Fitting a minibinder to an S24/S26 peptidase domain

An exposed protein sheet poses a mixed chemical problem: a binder has to cover nonpolar side chains while satisfying the backbone groups and charges around them. The target here is a Peptidase S24/S26A/S26B/S26C domain-containing protein from Gammaproteobacteria, whose strands present phenylalanine, leucine and isoleucine alongside glutamates, glutamines and arginines. All structures and binding effects described here are computed, and none is measured.

Target sequence: MSTGDFHDGSACSELEPFALQVLGDSMEPEFPDGCIVIIEPARSCRHGMYIMCLVEDTRWFRQYLNDEHGERLVALNDLYPEIPLEGLDWKVEGIITQRTLLRHQSPTGRRHSKHYEYPEQP

Starting binder, 70 residues: MRKVSVGYNGKSPFYVVLEVPEEYKENVKKLKEEAKKEVPNIKYFILYEYDEETKEVEVLDVINFGDEEQ

Target residues are always labelled as such, and all others belong to the binder. At the outset, the binder meets the target mainly through its four strands. Each candidate adds mutations to the template, the best design so far, and those mutations are kept only if the candidate becomes the new template.

1. The candidate with Lys3 to His, Val17 to Leu and Glu19 to Val is predicted to be far less able to bind the target. In the template, Lys3 on the first strand forms a salt bridge with target Glu16, while on the second strand Val17 rests against target Phe18 and Glu19 has no stable partner. The candidate cannot be placed reliably on the target, so its contacts are unknown, though a mostly neutral histidine is a doubtful substitute in a salt bridge.

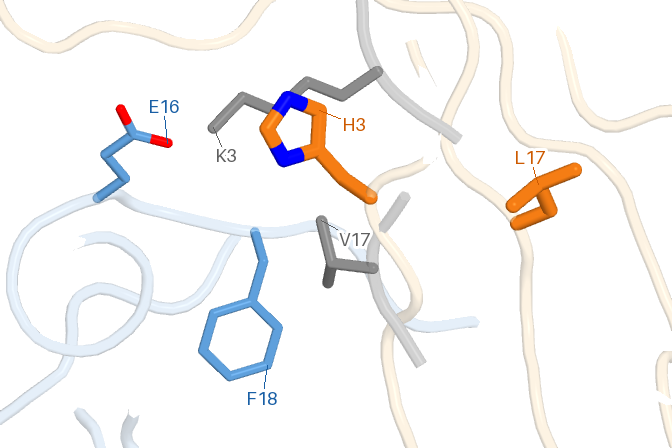
Val17 to Leu and Lys3 to His, overlaid on the earlier pose, with old side chains gray, new ones orange and target Glu16 and Phe18 blue. These views use one predicted model apiece and draw its polar contacts as dashes; a bond that most other predictions lack is treated as absent in the text.

2. Modeling suggests that, with Val39 to Phe and Lys55 to Arg, the binder gains affinity. Lys55, on the fourth strand, only grazes target Gln98. In a shifted pose, Arg55 hydrogen bonds to the backbone of target Leu15, lies against target Pro17 and forms a salt bridge with target Glu40; Val57 also reaches that proline. Arginine's broad, charged tip can serve several partners at once. It is the likelier contributor, since loop position 39 makes no lasting contact either way. This candidate becomes the template.

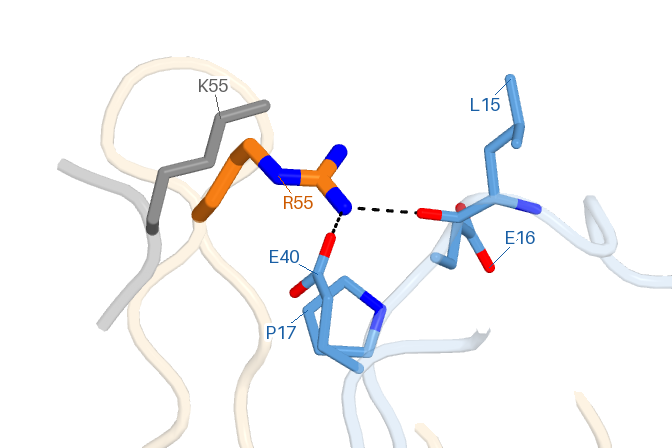
Lys55 to Arg, with target Leu15, Glu16, Pro17 and Glu40.

3. The computed effect of Ser5 to Trp, Glu38 to Val and Leu60 to Tyr is a large reduction in binding. Ser5 loses its hydrogen bond to the backbone of target Ala19, and position 60 loses its backbone bond to target Arg111. Neither new ring finds a partner, and helix position 38 remains out of contact. The binder shifts, also breaking the Lys3 salt bridge, which suggests that the added bulk fits poorly.

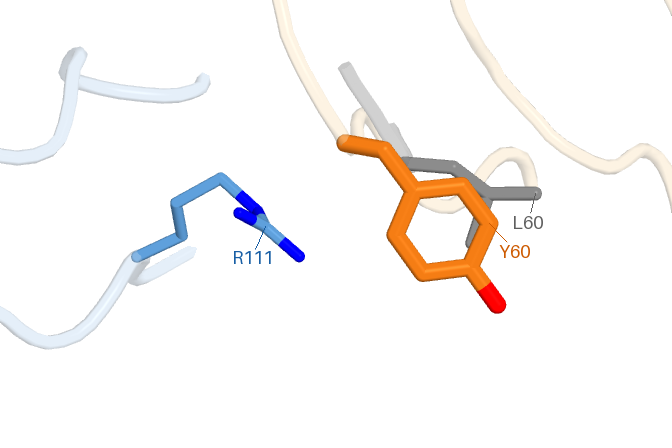
Leu60 to Tyr, with target Arg111.

4. Lys3 to Val, Glu38 to Asp and Tyr44 to His are expected to make the binder far inferior to the template. Valine cannot pair with the charge of target Glu16. On the third strand, Tyr44 covers target Leu20, Gln21 and Leu23, whereas the smaller histidine only brushes the glutamine. Asp38 makes no contact. Although Tyr8 now reaches target Leu23, the hydrogen bonds from Ser5 and Asn64 disappear.

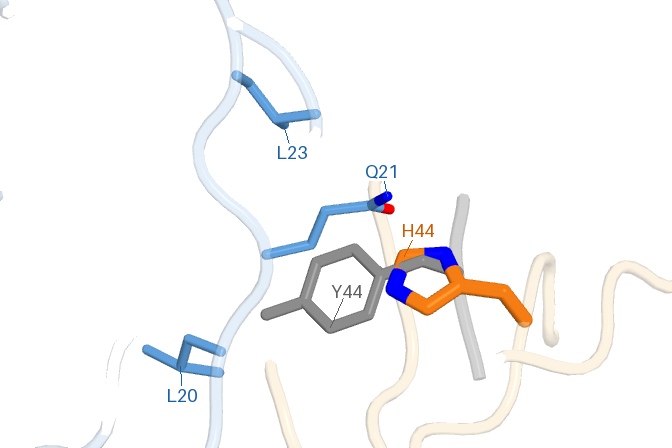
Tyr44 to His, with target Leu20, Gln21 and Leu23.

5. Arg55 to Lys and Asn64 to Asp are predicted to leave the binder less able to bind. Lysine keeps none of arginine's links to target Leu15, Pro17 and Glu40, so positive charge alone seems insufficient here. Farther along the fourth strand, Asp64 loses the hydrogen bond to target Gln21, perhaps because a carboxylate lacks the amide's donor group.

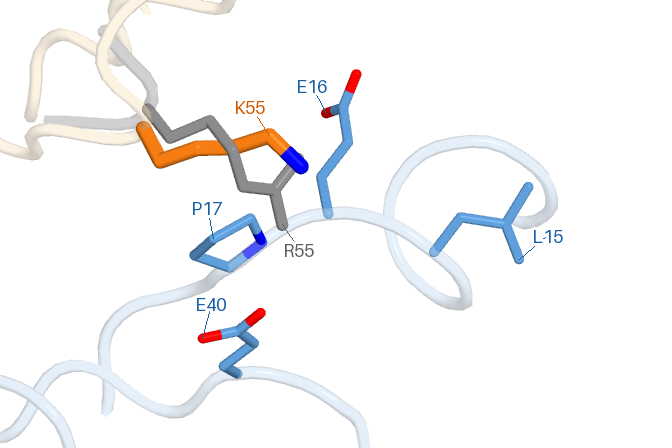
Arg55 to Lys, with target Leu15, Glu16, Pro17 and Glu40.

6. With Lys3 to Tyr, Leu18 to Thr and Tyr48 to Leu, modeling indicates that the binder loses affinity. The salt bridge to target Glu16 goes, as does Leu18's contact with target Gly9. On the third strand, Leu48 still meets target Ala19 but misses target Phe18, which the tyrosine ring reaches. The pose shifts and Val17 also leaves that phenylalanine, so poorer nonpolar coverage may add to the cost.

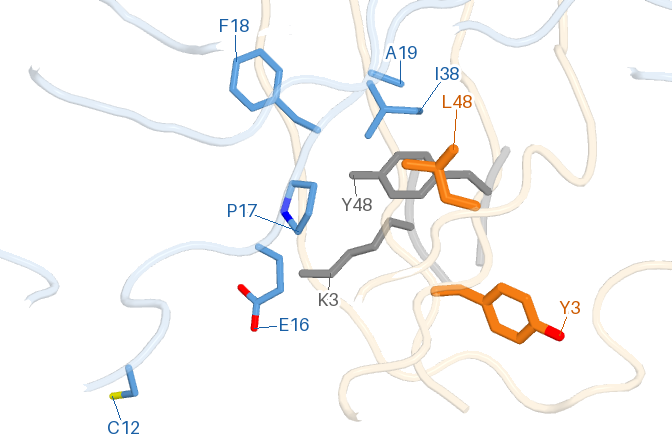
Tyr48 to Leu and Lys3 to Tyr, with target Glu16, Phe18 and Ala19.

7. Judged against the template, the modelled effect of Ser5 to Phe, Tyr15 to Trp and Leu18 to Tyr is reduced binding. Phe5 has no hydroxyl to offer the backbone of target Ala19. On the second strand, Tyr15 spans target Phe18, Leu20 and Met52, but tryptophan retains only the leucine as the binder shifts. Position 18 trades target Gly9 for target Phe6 and His7, apparently without making up the loss.

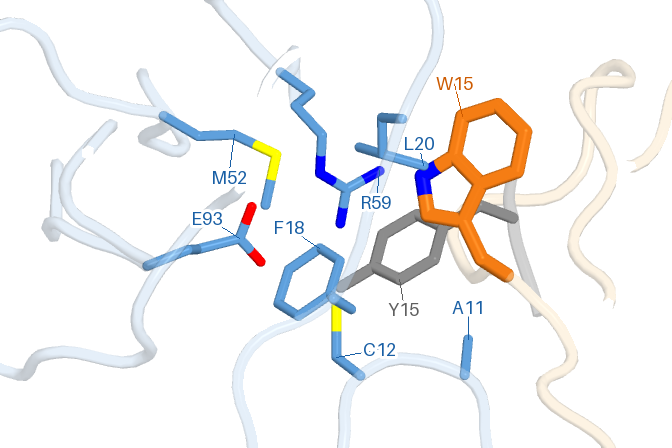
Tyr15 to Trp, with target Phe18, Leu20, Met52 and Arg59.

8. Lys3 to Arg, Glu38 to Arg and Val57 to Ile are predicted to make the binder superior to the template. Arg3 preserves the salt bridge to target Glu16 and also touches target Cys12. Ile57, one carbon larger than valine, keeps target Pro17 and Ile38 and extends to target Phe18, although the backbone bond to target Gln98 is not seen here. Arg38 has no steady partner. Both conservative mutations plausibly improve the fit, but neither is tested alone. This candidate is the new template.

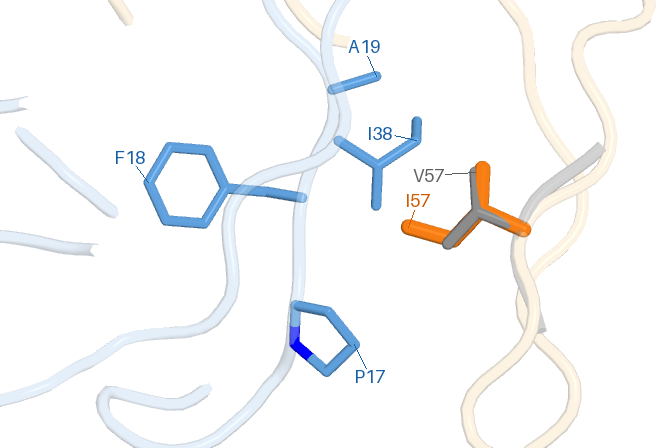
Val57 to Ile, with target Pro17, Phe18, Ala19 and Ile38.

9. The candidate carrying Pro13 to Ala, Tyr15 to Leu and Asn64 to Asp is expected to be much less able to bind. Leu15 holds target Phe18 and Leu20 but gives up tyrosine's reach to target Gly9, Met52 and Arg59. Asp64 again loses the bond to target Gln21. Loop position 13 merely swaps a faint contact with target Arg59 for one with target Leu23.

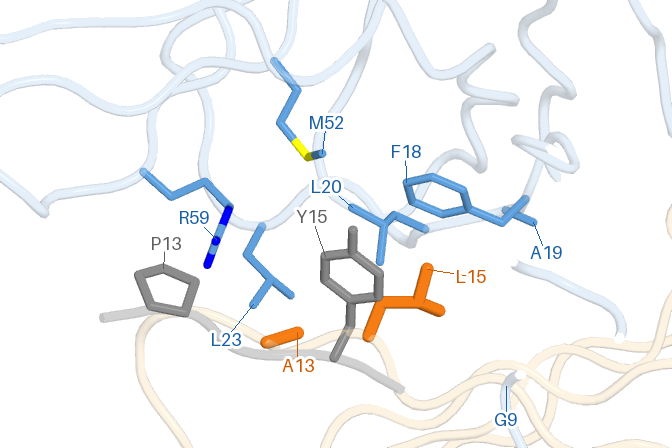
Tyr15 to Leu and Pro13 to Ala, with target Phe18, Leu20, Leu23, Met52 and Arg59.

10. Modeling suggests that Val6 to Met, Pro21 to Gln and Val59 to Glu cost the binder a great deal of affinity. No dependable bound arrangement emerges. Of the original residues, only Val59 steadily contacts the target, sitting against target Ile36 and Thr100. Burying a carboxylate there would strip it of water, a plausible cause of the loss.

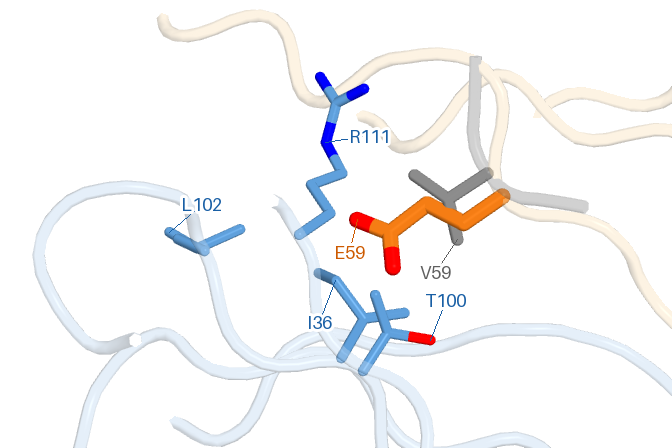
Val59 to Glu, overlaid on the earlier pose, with target Ile36, Thr100, Leu102 and Arg111.

11. The predicted effect of Arg3 to Asn, Tyr24 to Gln and Arg38 to Tyr is a steep reduction in binding. The candidate's placement is too uncertain to read contacts from. Short, neutral asparagine cannot reproduce Arg3's salt bridge to target Glu16. Tyr24 and Arg38 have no stable target partners in the template, though mutating them could affect the binder's own fold.

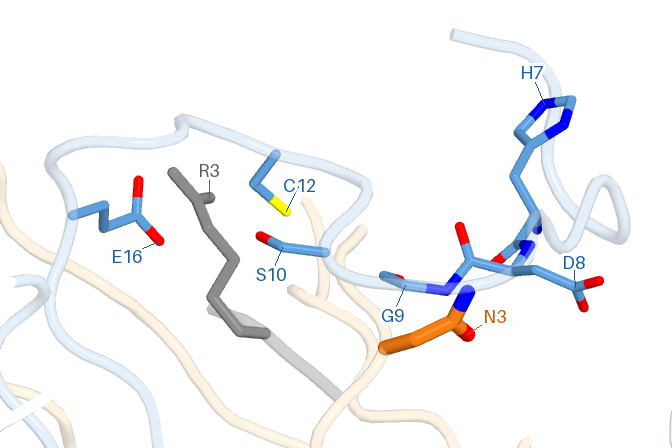
Arg3 to Asn, overlaid on the earlier pose, with target Cys12 and Glu16.

12. Arg3 to His, Phe14 to Tyr and Val16 to Lys make the binder inferior to the template in computed binding. His3 only skims target Glu16, with no salt bridge. Loop residue Phe14 lies against target Asp8, whereas Tyr14 just grazes target Arg59, and position 16 stays marginal. Ser12 gains a hydrogen bond to the backbone of target Arg59, but Val59 and Val62 lose target Ile36 and Leu102, respectively.

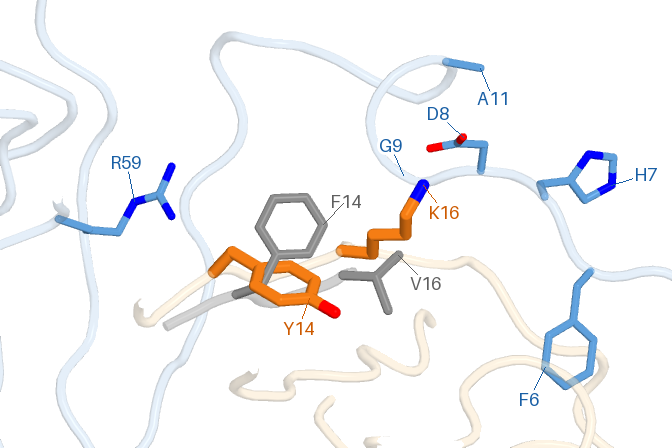
Phe14 to Tyr and Val16 to Lys, with target Asp8, Gly9, Ala11 and Arg59.

13. Arg38 to Met, Lys43 to His and Arg55 to Lys are expected to leave the binder less able to bind. His43 settles against target Leu23 more fully than lysine does, and position 38 stays out of contact. Lys55, however, exchanges the network with target Leu15, Pro17 and Glu40 for a light touch on target Gln98, and Tyr44 loses its bond to the backbone of target Gln21. Together with candidate 5, this points toward a preference for arginine at 55.

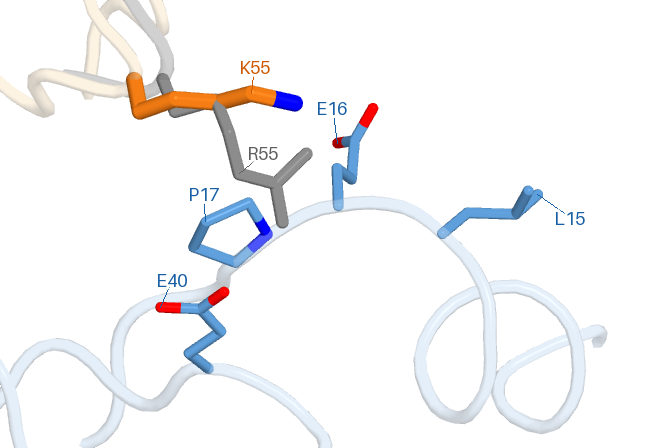
Arg55 to Lys, beside target Leu15, Glu16, Pro17 and Glu40.

14. With Arg3 to Tyr, Tyr8 to Glu and Tyr15 to Trp, the modelled binder loses affinity. This time Trp15 keeps most of tyrosine's partners, missing only target Gly9, and position 8 makes no steady contact before or after. Tyr3 gives up target Cys12 and Glu16, while Asn64 loses its bond to target Gln21. The missing polar interactions may therefore matter more than the larger ring.

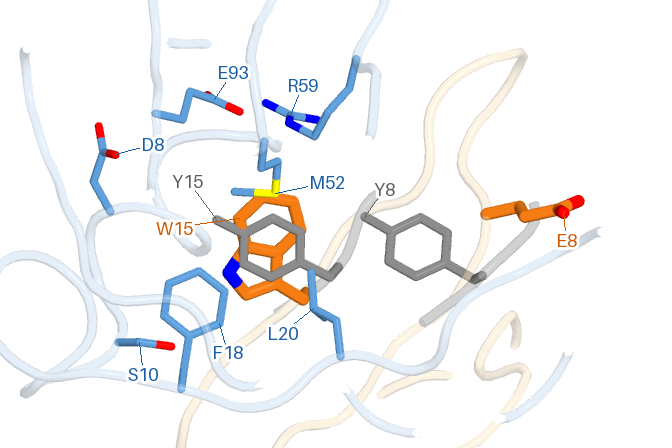
Tyr15 to Trp and Tyr8 to Glu, with target Phe18, Leu20, Met52 and Arg59.

15. For Ala35 to Gly, Ile57 to Pro and Val59 to Glu, the computed effect is a large drop in binding. No trustworthy complex results, so only general chemistry offers reasons. Proline removes a backbone donor and can distort the strand where Ile57 meets target Pro17, Phe18 and Ile38. Glu59 again puts charge where valine covers target Ile36, and glycine may loosen the helix, which makes no target contact at that position.

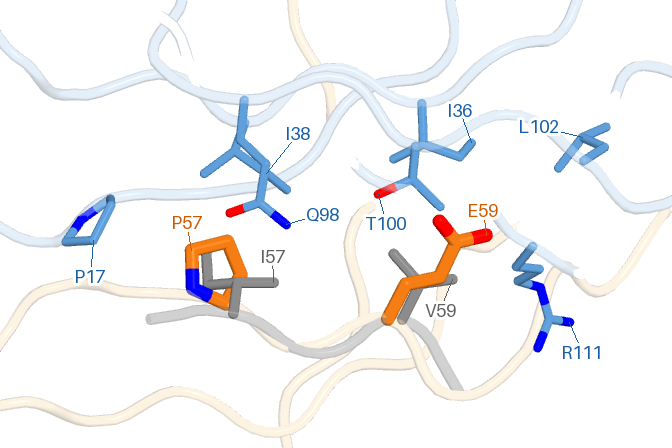
Ile57 to Pro and Val59 to Glu, overlaid on the earlier pose, with target Pro17, Ile36, Ile38 and Thr100.

16. Ser12 to Gln, Phe14 to Tyr and Glu56 to Tyr are expected to make the binder superior to the template. Glu56 only skirts target Gln98 and His115, whereas Tyr56 rests against the histidine, offering it a broad aromatic surface. Gln12 adds faint contacts with target Thr58 and Arg59 to serine's with target Asp57, and Tyr14 leaves target Asp8. Tyr56 is the most evident explanation, though it is not isolated. All three mutations pass into the template.

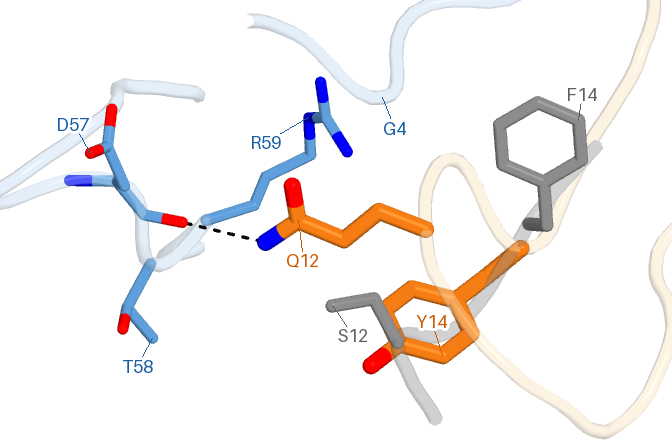
Ser12 to Gln and Phe14 to Tyr, with the old binder overlaid on the new pose, beside target Asp57, Thr58 and Arg59.

17. The candidate with Tyr15 to Val, Tyr56 to Leu and Ile57 to Val is predicted to be less able to bind. In a shifted pose, Val15 keeps target Leu20 and picks up target Thr3 but loses target Phe18. Leu56 still meets target His115. Val57 retains target Ile38 and the backbone bond to target Gln98, which this template also makes, but loses target Pro17 and Phe18. The smaller side chains seem to cover this patch less well.

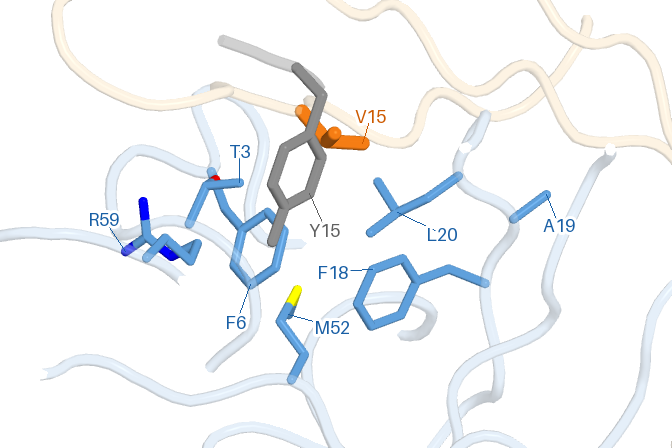
Tyr15 to Val, with target Thr3, Phe18 and Leu20.

18. Modeling suggests that, with Gln12 to Ser, Tyr15 to Leu and Ile57 to Val, the binder loses affinity. The pose shifts, and Ser12 lacks glutamine's light contacts, while Leu15 retains target Phe18 and Leu20. Val57 once more falls short of target Pro17 and Phe18, consistent with a useful role for isoleucine's extra carbon.

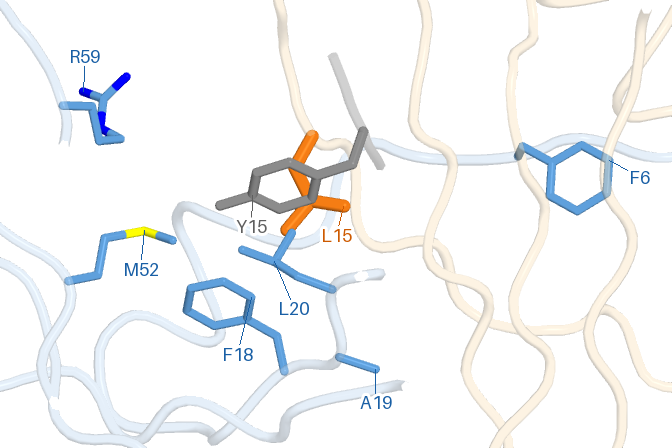
Tyr15 to Leu, with target Phe18, Leu20, Met52 and Arg59.

The best design is candidate 16, which has a confidently modelled interface and is predicted to bind far better than the starting binder. It carries Lys3 to Arg, Ser12 to Gln, Phe14 to Tyr, Glu38 to Arg, Val39 to Phe, Lys55 to Arg, Glu56 to Tyr and Val57 to Ile.

Final sequence: MRRVSVGYNGKQPYYVVLEVPEEYKENVKKLKEEAKKRFPNIKYFILYEYDEETRYIEVLDVINFGDEEQ

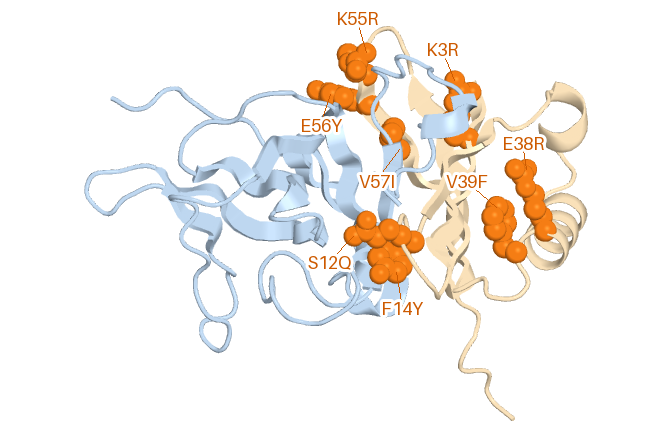
The final complex, with the target pale blue, the binder pale orange and side chains that differ from the start shown as orange spheres.

Because mutations arrive in groups, the preferences at single positions are inferences. The predictions favor a broad nonpolar face: Tyr15, Val17 and Ile57 around target Phe18, Ile46 and Tyr48 over target Ala19, and Val59 and Val62 against target Ile36. They also favor long, positive side chains at the target's glutamates, with Arg3 meeting target Glu16 and Arg55 joining target Glu40 to the nearby backbone. Small Ser5 and neutral Asn64 supply hydrogen bonds to target Ala19 and Gln21, while the fourth strand's backbone bonds to target Gln98 and Arg111. Tyrosines at 44 and 56 cover target Gln21 and His115.

The predictions disfavor candidates that remove the positive charge at 3, return to lysine at 55, put a bulky ring at 5, replace Tyr15 or shrink Ile57. They likewise argue against proline at 57 and acidic side chains at 59 or 64, where this target appears to want an intact strand, a nonpolar contact and a neutral amide, respectively.